# Substitutions in a nanobody modelled against the protease Prp

The starting design was a 125-residue nanobody that sat side-on against Prp, a ribosomal processing cysteine protease from Erysipelotrichaceae. All structures and effects on binding described here were computed, not measured, and may be mistaken.

Target sequence: MIHIAVNESNHRIVDLEIKGHAGSDVYGHDLVCAVVSGIGTGLCNALDELCGVKDIVVEEGHISIHIQHPSERTELILRTGLIQLQTAMEANRKFIIIKISEV

Starting nanobody: QVQLVESGGGSVQAGGSLRLSCAASGSTSSLKQMGWFRQAPGKEREGVAALDLESGTEYYANSVKGRFTVSLDNAKNTVYLQMNSLKPEDTALYYCAASDRPTTSLGAIEYYKYWGQGTQVTVSA

Backbone model:
Amino acid sequence: MIHIAVNESNHRIVDLEIKGHAGSDVYGHDLVCAVVSGIGTGLCNALDELCGVKDIVVEEGHISIHIQHPSERTELILRTGLIQLQTAMEANRKFIIIKISEV
Amino acid sequence: QVQLVESGGGSVQAGGSLRLSCAASGSTSSLKQMGWFRQAPGKEREGVAALDLESGTEYYANSVKGRFTVSLDNAKNTVYLQMNSLKPEDTALYYCAASDRPTTSLGAIEYYKYWGQGTQVTVSA
């Protein structure tokens, strides 16, 4: 199960975390993880290159992004990534959970 | 036309649990999101939790994170709110609401077109 947790403050994303593995069968196992990892790492690179976000952790089975200074640019990039992750969840509901909380 | 009927409210001591139910009837195939709002005396109505019916994304207010869980019984067109570790500040009239538009945030009250009559939750110290 891949767990995606998002925290929002003043309607802007301030934390996004991806943890776990899909646990799919042998043929589907790596495809769900590959989709989520591709979106997650692409999001991290975009935030770093376009916004200079440095509070990023990328490890096996764990991606964590913290936004110290939310802006229109960081929100647009993060919201785009979240929409892509929600799109992946629609096609893979038993392997992906997304929770969004106000903080 | 959509009708929402809440049930499961009541009185409980702090630390207790309740499960609210919201049964939807009518033209329910158009619904995109269902959620729970609450209003305590003298306060504004606030969003508590919501469920995107298409993606399955769950939304929570900070005050209930980790204590409340929203879920769907698709066969019964019923959304639940499991409330654990209840506190006196959770005392309020709880409303079920539904929207025919997708939303990306909790508590955008203007997005919700259909409303139930509410069910009272009372948590004593």
């Amino acid at each position: 199960m891949i767990h995606i947790a998002v925290n929002e403050s003043n309607h802007r994303i301030v934390d996004l975390e991806i943890k776990g593995h899909a646990g799919s069968d042998v043929y589907g196992h790596d495809l769900v993880c590959a989709v989520v990892s591709g979106i997650g790492t692409g999001l991290c690179n975009a935030l770093d290159e376009l916004c200079g976000v440095k509070d990023i952790v990328v490890e096996e089975g764990h991606i964590s992004i913290h936004i110290q200074h939310p802006s229109e640019r960081t929100e647009l990039i993060l919201r785009t990534g979240l929409i892509q992750l929600q799109t992946a969840m629609e096609a893979n509901r038993k392997f992906i959970i997304i929770k969004i909380s106000e903080v | 036309q959509v009708q929402l009927v809440e049930s499961g409210g009541g009185s409980v001591q702090a630390g207790g649990s309740l499960r609210l139910s919201c049964a939807a009837s009518g033209s329910t195939s158009s619904l995109k999101q269902m959620g729970w709002f609450r209003q305590a005396p003298g306060k504004e109505r606030e969003g508590v939790a919501a469920l995107d019916l298409e993606s399955g994304t769950e939304y929570y207010a900070n005050s209930v994170k980790g204590r409340f869980t929203v879920s769907l019984d698709n066969a019964k067109n019923t959304v639940y709110l499991q409330m654990n570790s209840l506190k006196p500040e959770d005392t309020a009239l709880y409303y079920c609401a539904a929207s025919d538009r997708p939303t990306t945030s909790l508590g955008a009250i203007e997005y919700y077109k259909y409303w139930g009559q509410g069910t009272q939750v009372t948590v004593s110290a």

Numbering is sequential along each chain, with no antibody scheme applied. The nanobody used CDR2 and the framework just after it. Its Glu58 and Tyr60 paired backbone to backbone with a target strand at Ile98, Ile100 and Glu102. At one end of that pairing, binder Asn62 and Lys65 met the target's C-terminal residues, with Lys65 also reaching target Asn7. At the other, binder residues 54 to 57 faced a target helix carrying Gln86, Met89 and Glu90, along with Arg93 in the following loop.

## CDR2 along the helix and strand

The first variant made the substitution Ser55→Asp, at a binder serine that rested against target Glu90. It was predicted to be harmless but no improvement, so the starting design remained the current lead. The aspartate leaned on target Met89 instead, apparently trading one contact for another of similar worth.

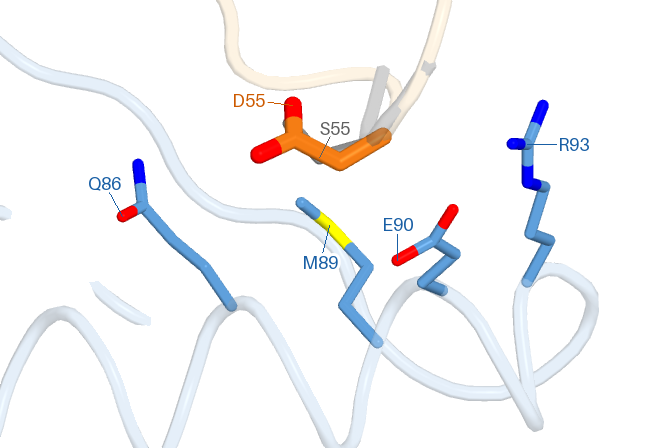
Ser55→Asp near target Gln86, Met89, Glu90 and Arg93, with the old side chain in gray, the new one in orange and target residues in blue. In every panel, a dashed line is a polar contact in that particular model; the text follows the consensus of the predictions, so the two can differ.

Next, Ser55→Asp was combined with Gly56→Met. While the serine touched target Glu90, the glycine only grazed Met89, Arg93 and Ile98. Predicted affinity decreased sharply, and the variant could not be placed reliably on the target. Since Asp55 alone had been tolerated, the methionine was the likely cause, perhaps because the turn needed glycine's small size or backbone freedom.

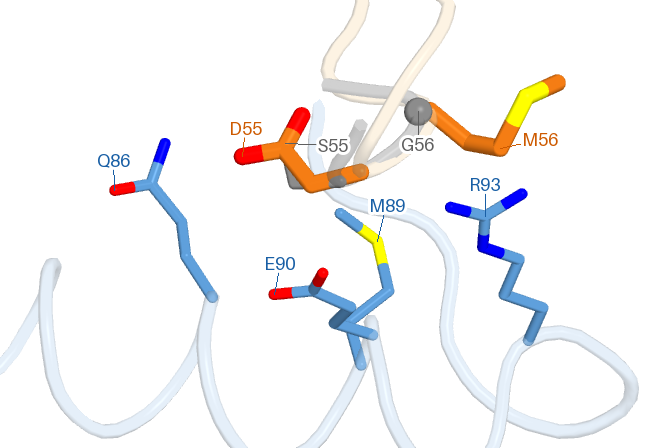
Ser55→Asp and Gly56→Met, with target Gln86, Met89, Glu90 and Arg93.

Thr57→Ala changed a binder residue that hydrogen-bonded to target Gln86 and lay against Ile98 and Ile100. The modelled interaction got much weaker, with no dependable binding geometry. Threonine offers both a hydroxyl and a methyl group, and alanine probably could not serve this partly polar, partly greasy spot between helix and strand.

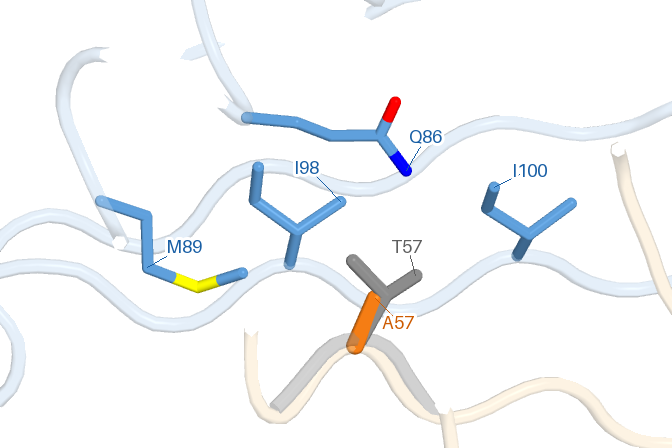
Thr57→Ala laid onto the earlier design's pose, with target Gln86, Met89, Ile98 and Ile100.

Another variant paired Met34→Val in CDR1 with Glu54→Lys in CDR2. The methionine had no consistent contact with the target, and the glutamate had a backbone hydrogen bond to target Arg93. This pair was expected to help, and it became the current lead. Lys54 kept the hydrogen bond and added contact with target Glu90, while Val34 stayed out of the interface. A positive side chain plausibly suited the neighborhood of Glu90 better than a negative one.

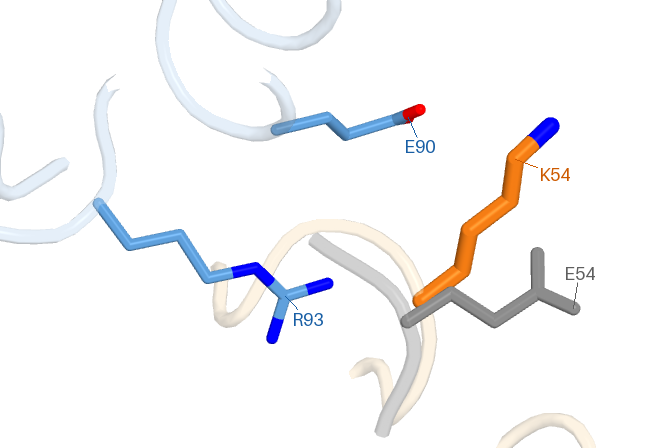
Glu54→Lys beside target Glu90 and Arg93.

Glu58→Asp was tried where the binder's backbone paired with target Ile98 and Ile100 and the glutamate lay against Lys99. It was predicted to be very harmful, and no trustworthy pose emerged. Aspartate keeps the charge but is one carbon shorter and less comfortable in a strand, so it may have both reached Lys99 poorly and unsettled the pairing.

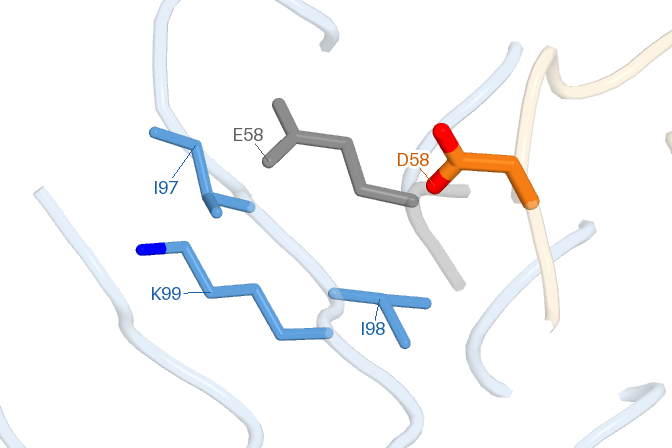
Glu58→Asp with target Ile97, Ile98 and Lys99.

With Val34 left in place, Lys54→Glu replaced the lysine that touched target Glu90 and hydrogen-bonded to Arg93. Predicted affinity decreased, so the lysine stayed. Glutamate retained the backbone bond but lost the Glu90 contact. This reversal isolated position 54 and supported the lysine as a source of the earlier gain, without showing whether Val34 added anything.

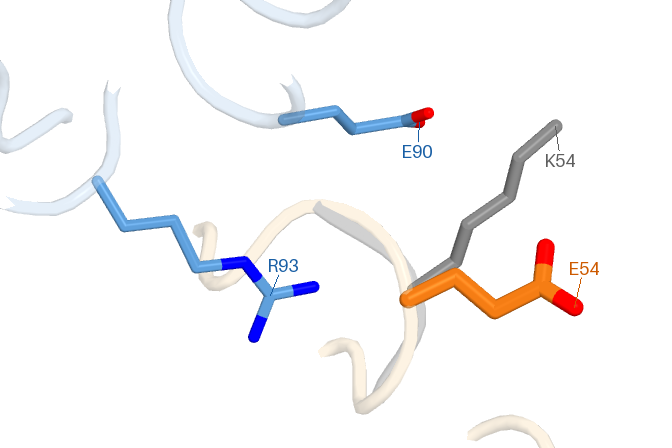
Lys54→Glu beside target Glu90 and Arg93.

Ser55→Arg and Tyr59→Phe came together, at binder residues resting on target Glu90 and Ile100 respectively. The variant was expected to be a far weaker binder. Its placement was too uncertain for contacts to be read. Extra bulk at 55, loss of the tyrosine hydroxyl, or both could have been responsible.

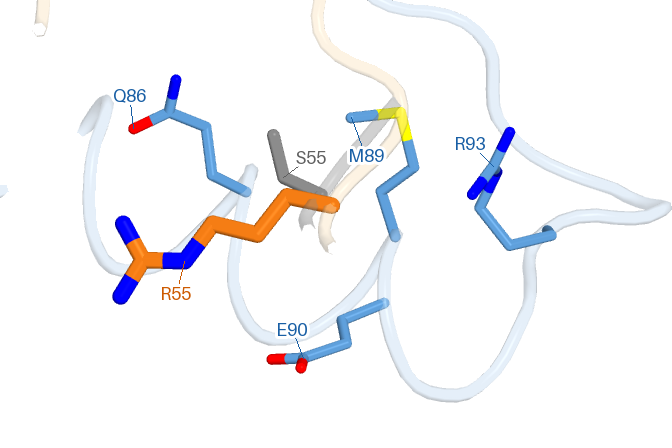
Ser55→Arg with target Gln86, Met89, Glu90 and Arg93.

Leu53→Asp was then tested with Thr57→Leu. The leucine at 53 just brushed target Arg93, whereas the threonine bonded to Gln86 and touched Ile98 and Ile100. The modelled interaction weakened greatly and gave no convincing arrangement of the two proteins. Losing the threonine hydroxyl would fit the alanine result, although a new charge at 53 may also have disturbed the loop.

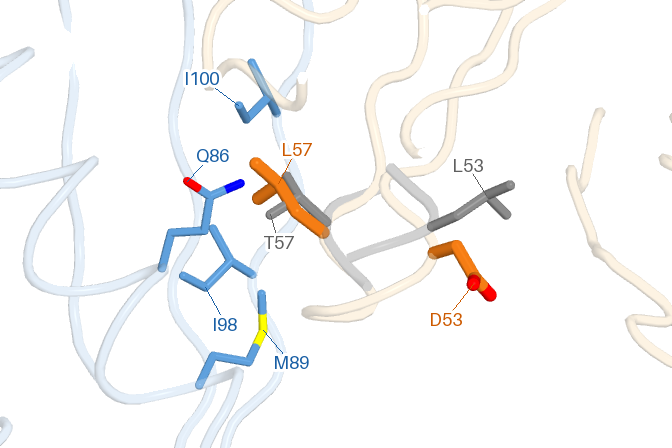
Thr57→Leu and Leu53→Asp, with target Gln86, Met89, Ile98 and Ile100.

## The CDR2 turn at the end of the helix

Ser55→Thr added a methyl group to the binder serine beside target Glu90. Predicted affinity was essentially unchanged, and the current lead kept its serine. The threonine touched target Gln86 instead, suggesting that small polar residues could settle against different parts of this helix at little cost.

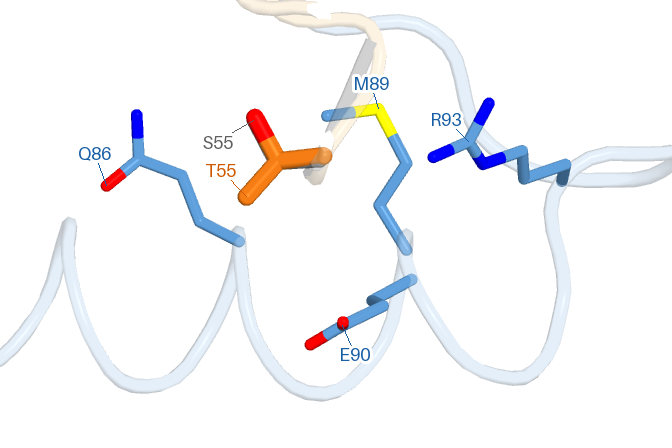
Ser55→Thr among target Gln86, Met89, Glu90 and Arg93.

Gly56→Tyr replaced a glycine that, in the current lead, only skimmed target Met89 and Arg93. The substitution was expected to hurt and was not kept. Tyrosine did gain a hydrogen bond and packing with Arg93, so the contacts alone did not explain the loss. As with methionine, a large side chain here may have strained the turn.

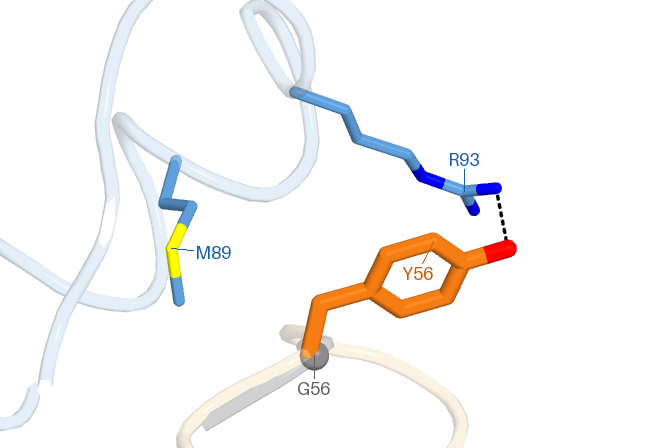
Gly56→Tyr with target Met89 and Arg93.

Ser55→Arg was next made alone, again changing the residue next to target Glu90. The modelled interaction got weaker. Arginine made only glancing contact with target Gln86, Met89, Glu90 and Arg93, forming no salt bridge despite the nearby glutamate. It may have been too long for the site or repelled by Arg93. The loss was smaller than when Phe59 accompanied it, hinting that the tyrosine substitution had carried a cost too.

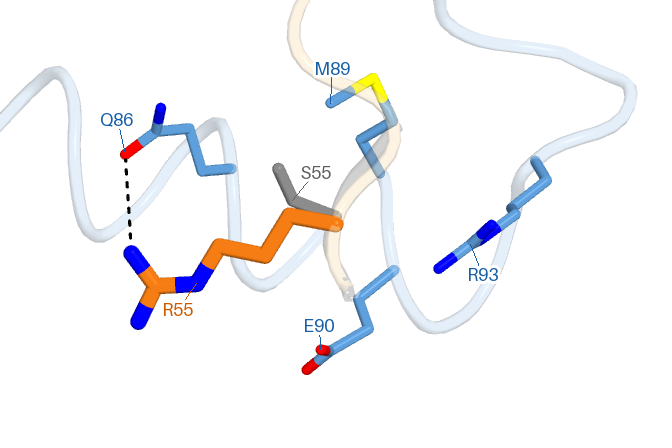
Ser55→Arg near target Gln86, Met89, Glu90 and Arg93.

Ser55→Asp returned, now in a binder carrying Val34 and Lys54, with the serine still lying against target Glu90. This time predicted affinity increased, and the variant became the current lead. Asp55 contacted both Met89 and Glu90 and made a backbone hydrogen bond to Arg93. The likeliest difference from the first attempt was its neighbor: Lys54 could offset a negative charge that Glu54 would have compounded. A substitution that looks neutral in one sequence can therefore be worth retesting after nearby residues change.

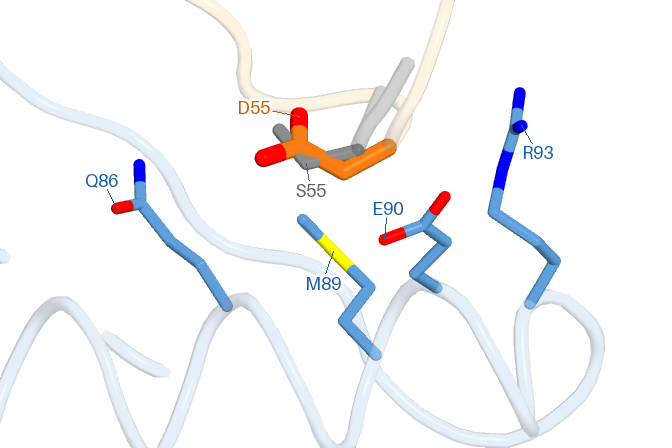
Ser55→Asp with target Gln86, Met89, Glu90 and Arg93.

The following variant combined Asp55→Asn with Tyr59→Gly. The aspartate engaged target Met89, Glu90 and Arg93, and the tyrosine lay on Ile100. Together they were predicted to be harmful, and neither was carried forward. Asn55 preserved the aspartate's contacts and added Gln86, while binder Lys54 gained a salt bridge to Glu90. However, Gly59 hardly reached Ile100, binder Tyr60 lost its packing with target Lys99, and binder Lys65 lost its bond to target Asn7. That pattern suggested a strand loosened by glycine, though the two substitutions were not separated.

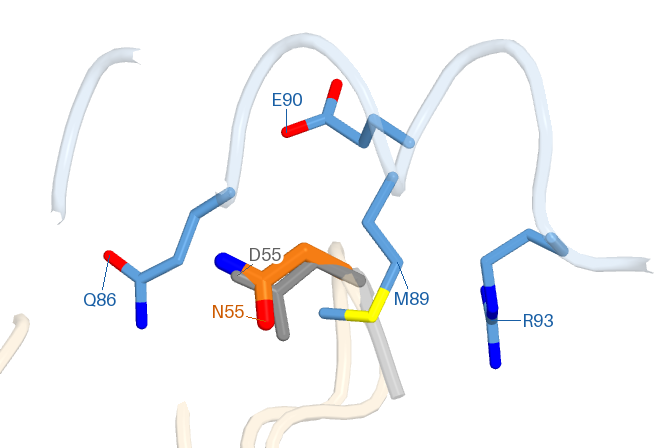
Asp55→Asn with target Gln86, Met89, Glu90 and Arg93.

## CDR3 and the margins of the CDR2 contact

Ser99→Ala altered a binder CDR3 residue with no lasting target contact. It was expected neither to help nor to hurt, and the current lead stood. Alanine made no steady contact either. The backbone hydrogen bond between binder Asp55 and target Arg93 disappeared, which suggested that this bond alone did not account for the aspartate's benefit.

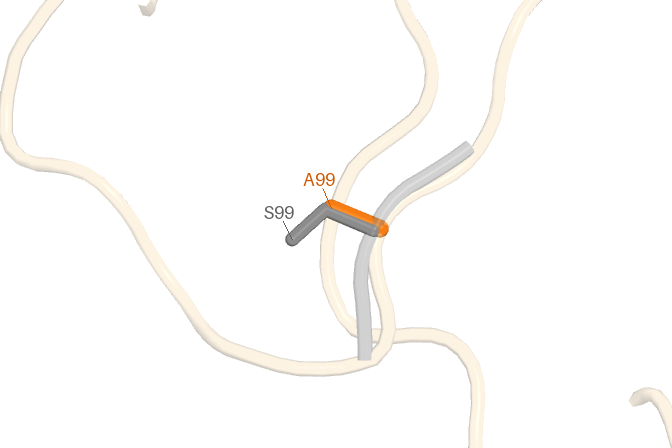
Ser99→Ala in the binder, with no target residue close enough to be drawn.

Back in CDR2, Leu53→Ile was paired with Asp55→Ser. The leucine lightly touched target Arg93, while the aspartate bonded to that residue and rested on Met89 and Glu90. The result was expected to be a weaker binder and was set aside. Ile53 grazed Arg93 much as leucine had, but Ser55 kept only faint contact with the helix and Arg93. Loss of the aspartate was the simpler explanation, given the earlier comparison with serine, although an effect of isoleucine could not be excluded.

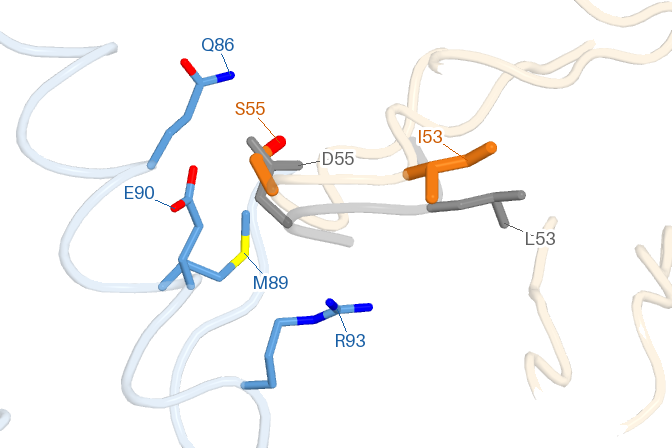
Asp55→Ser and Leu53→Ile, with target Gln86, Met89, Glu90 and Arg93.

Tyr111→Asn exchanged a CDR3 aromatic residue that had no regular partner on the target for a small amide. The modelled interaction stayed about as strong, and the substitution was not adopted. Asparagine found no partner either, consistent with a position outside the binding surface.

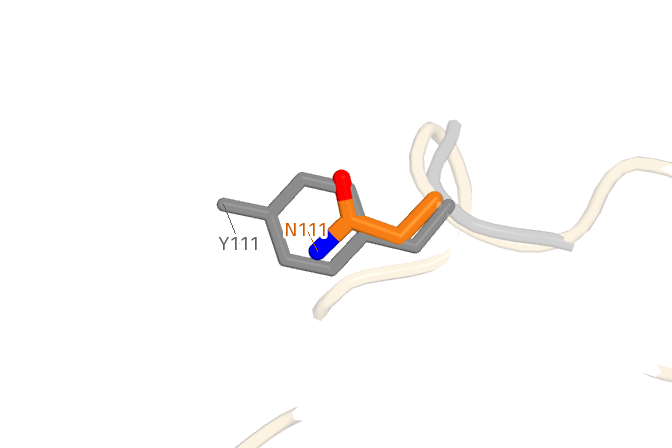
Tyr111→Asn in the binder, with no target residue near enough to show.

Thr104→Arg changed another CDR3 residue lacking steady contact with the target. It was predicted to be helpful and joined the current lead. The arginine just reached target Gln86, too slight a contact to explain the gain clearly. Longer-range attraction to the acidic part of the helix around Glu90 was one possibility.

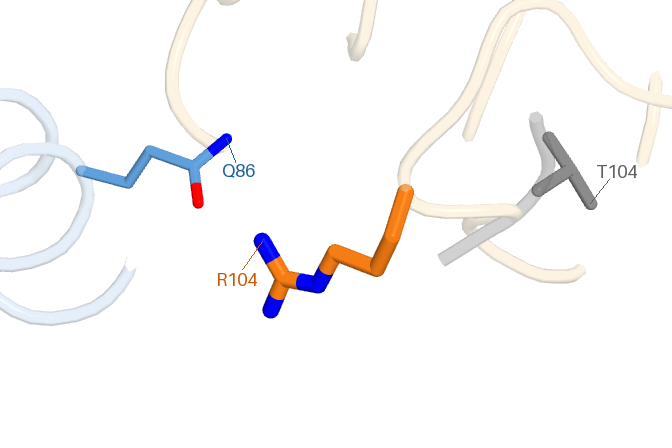
Thr104→Arg near target Gln86, with the old binder laid onto the new pose.

With Arg104 present, Ser99→Ala was tried again, the binder serine still having no persistent target contact. Predicted affinity held about level, so serine was retained. Alanine likewise stayed clear of the interface, and the hydroxyl appeared to matter little in either background.

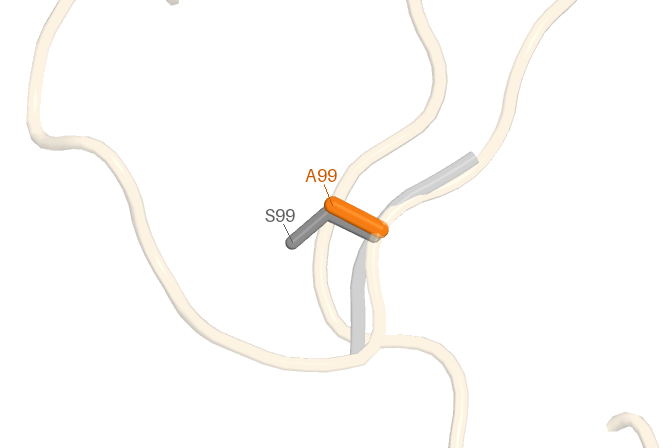
Ser99→Ala in the binder, with no target residue within drawing range.

## The interface as a whole

The best design overall carried Met34→Val, Glu54→Lys, Ser55→Asp and Thr104→Arg. It was expected to be a much stronger binder than the starting nanobody, and its interface was modelled with confidence, including a salt bridge from binder Lys54 to target Glu90.

Final nanobody: QVQLVESGGGSVQAGGSLRLSCAASGSTSSLKQVGWFRQAPGKEREGVAALDLKDGTEYYANSVKGRFTVSLDNAKNTVYLQMNSLKPEDTALYYCAASDRPTRSLGAIEYYKYWGQGTQVTVSA

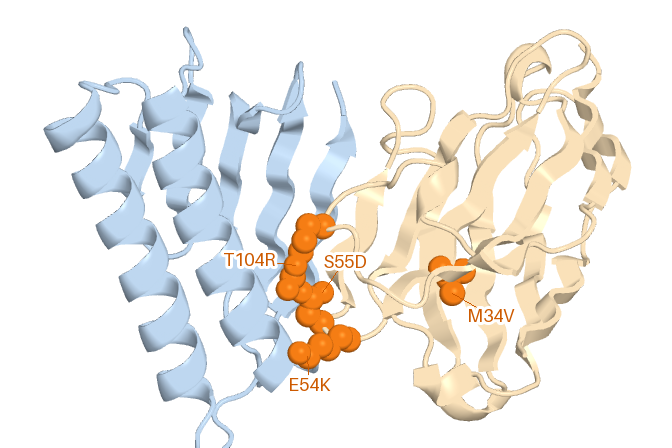
The whole final complex, with the target in pale blue, the binder in pale orange and side chains that differ from the start as orange spheres.

The predictions favored a binder that paired its backbone with the target strand from Ile98 to Glu102. Binder Glu58 and Tyr60 supplied those hydrogen bonds and lay against target Lys99, Tyr59 covered target Ile100, and Asn62 and Lys65 held the C-terminal end. Position 57 was best served by threonine, whose small, partly polar side chain could meet both target Gln86 and Ile100.

Against the helix, the models preferred a positive lysine at binder position 54, a short acidic aspartate beside it at 55, and glycine at 56. Arginine at 104 was also favored, for less evident reasons, while the substitutions at binder positions 99 and 111 made little difference.

The predictions argued against large side chains at 55 or 56, alanine at 57, and shortening Glu58 even with its charge preserved. Leucine at 57 and replacements for Tyr59 also looked risky, although they were tested only alongside other substitutions.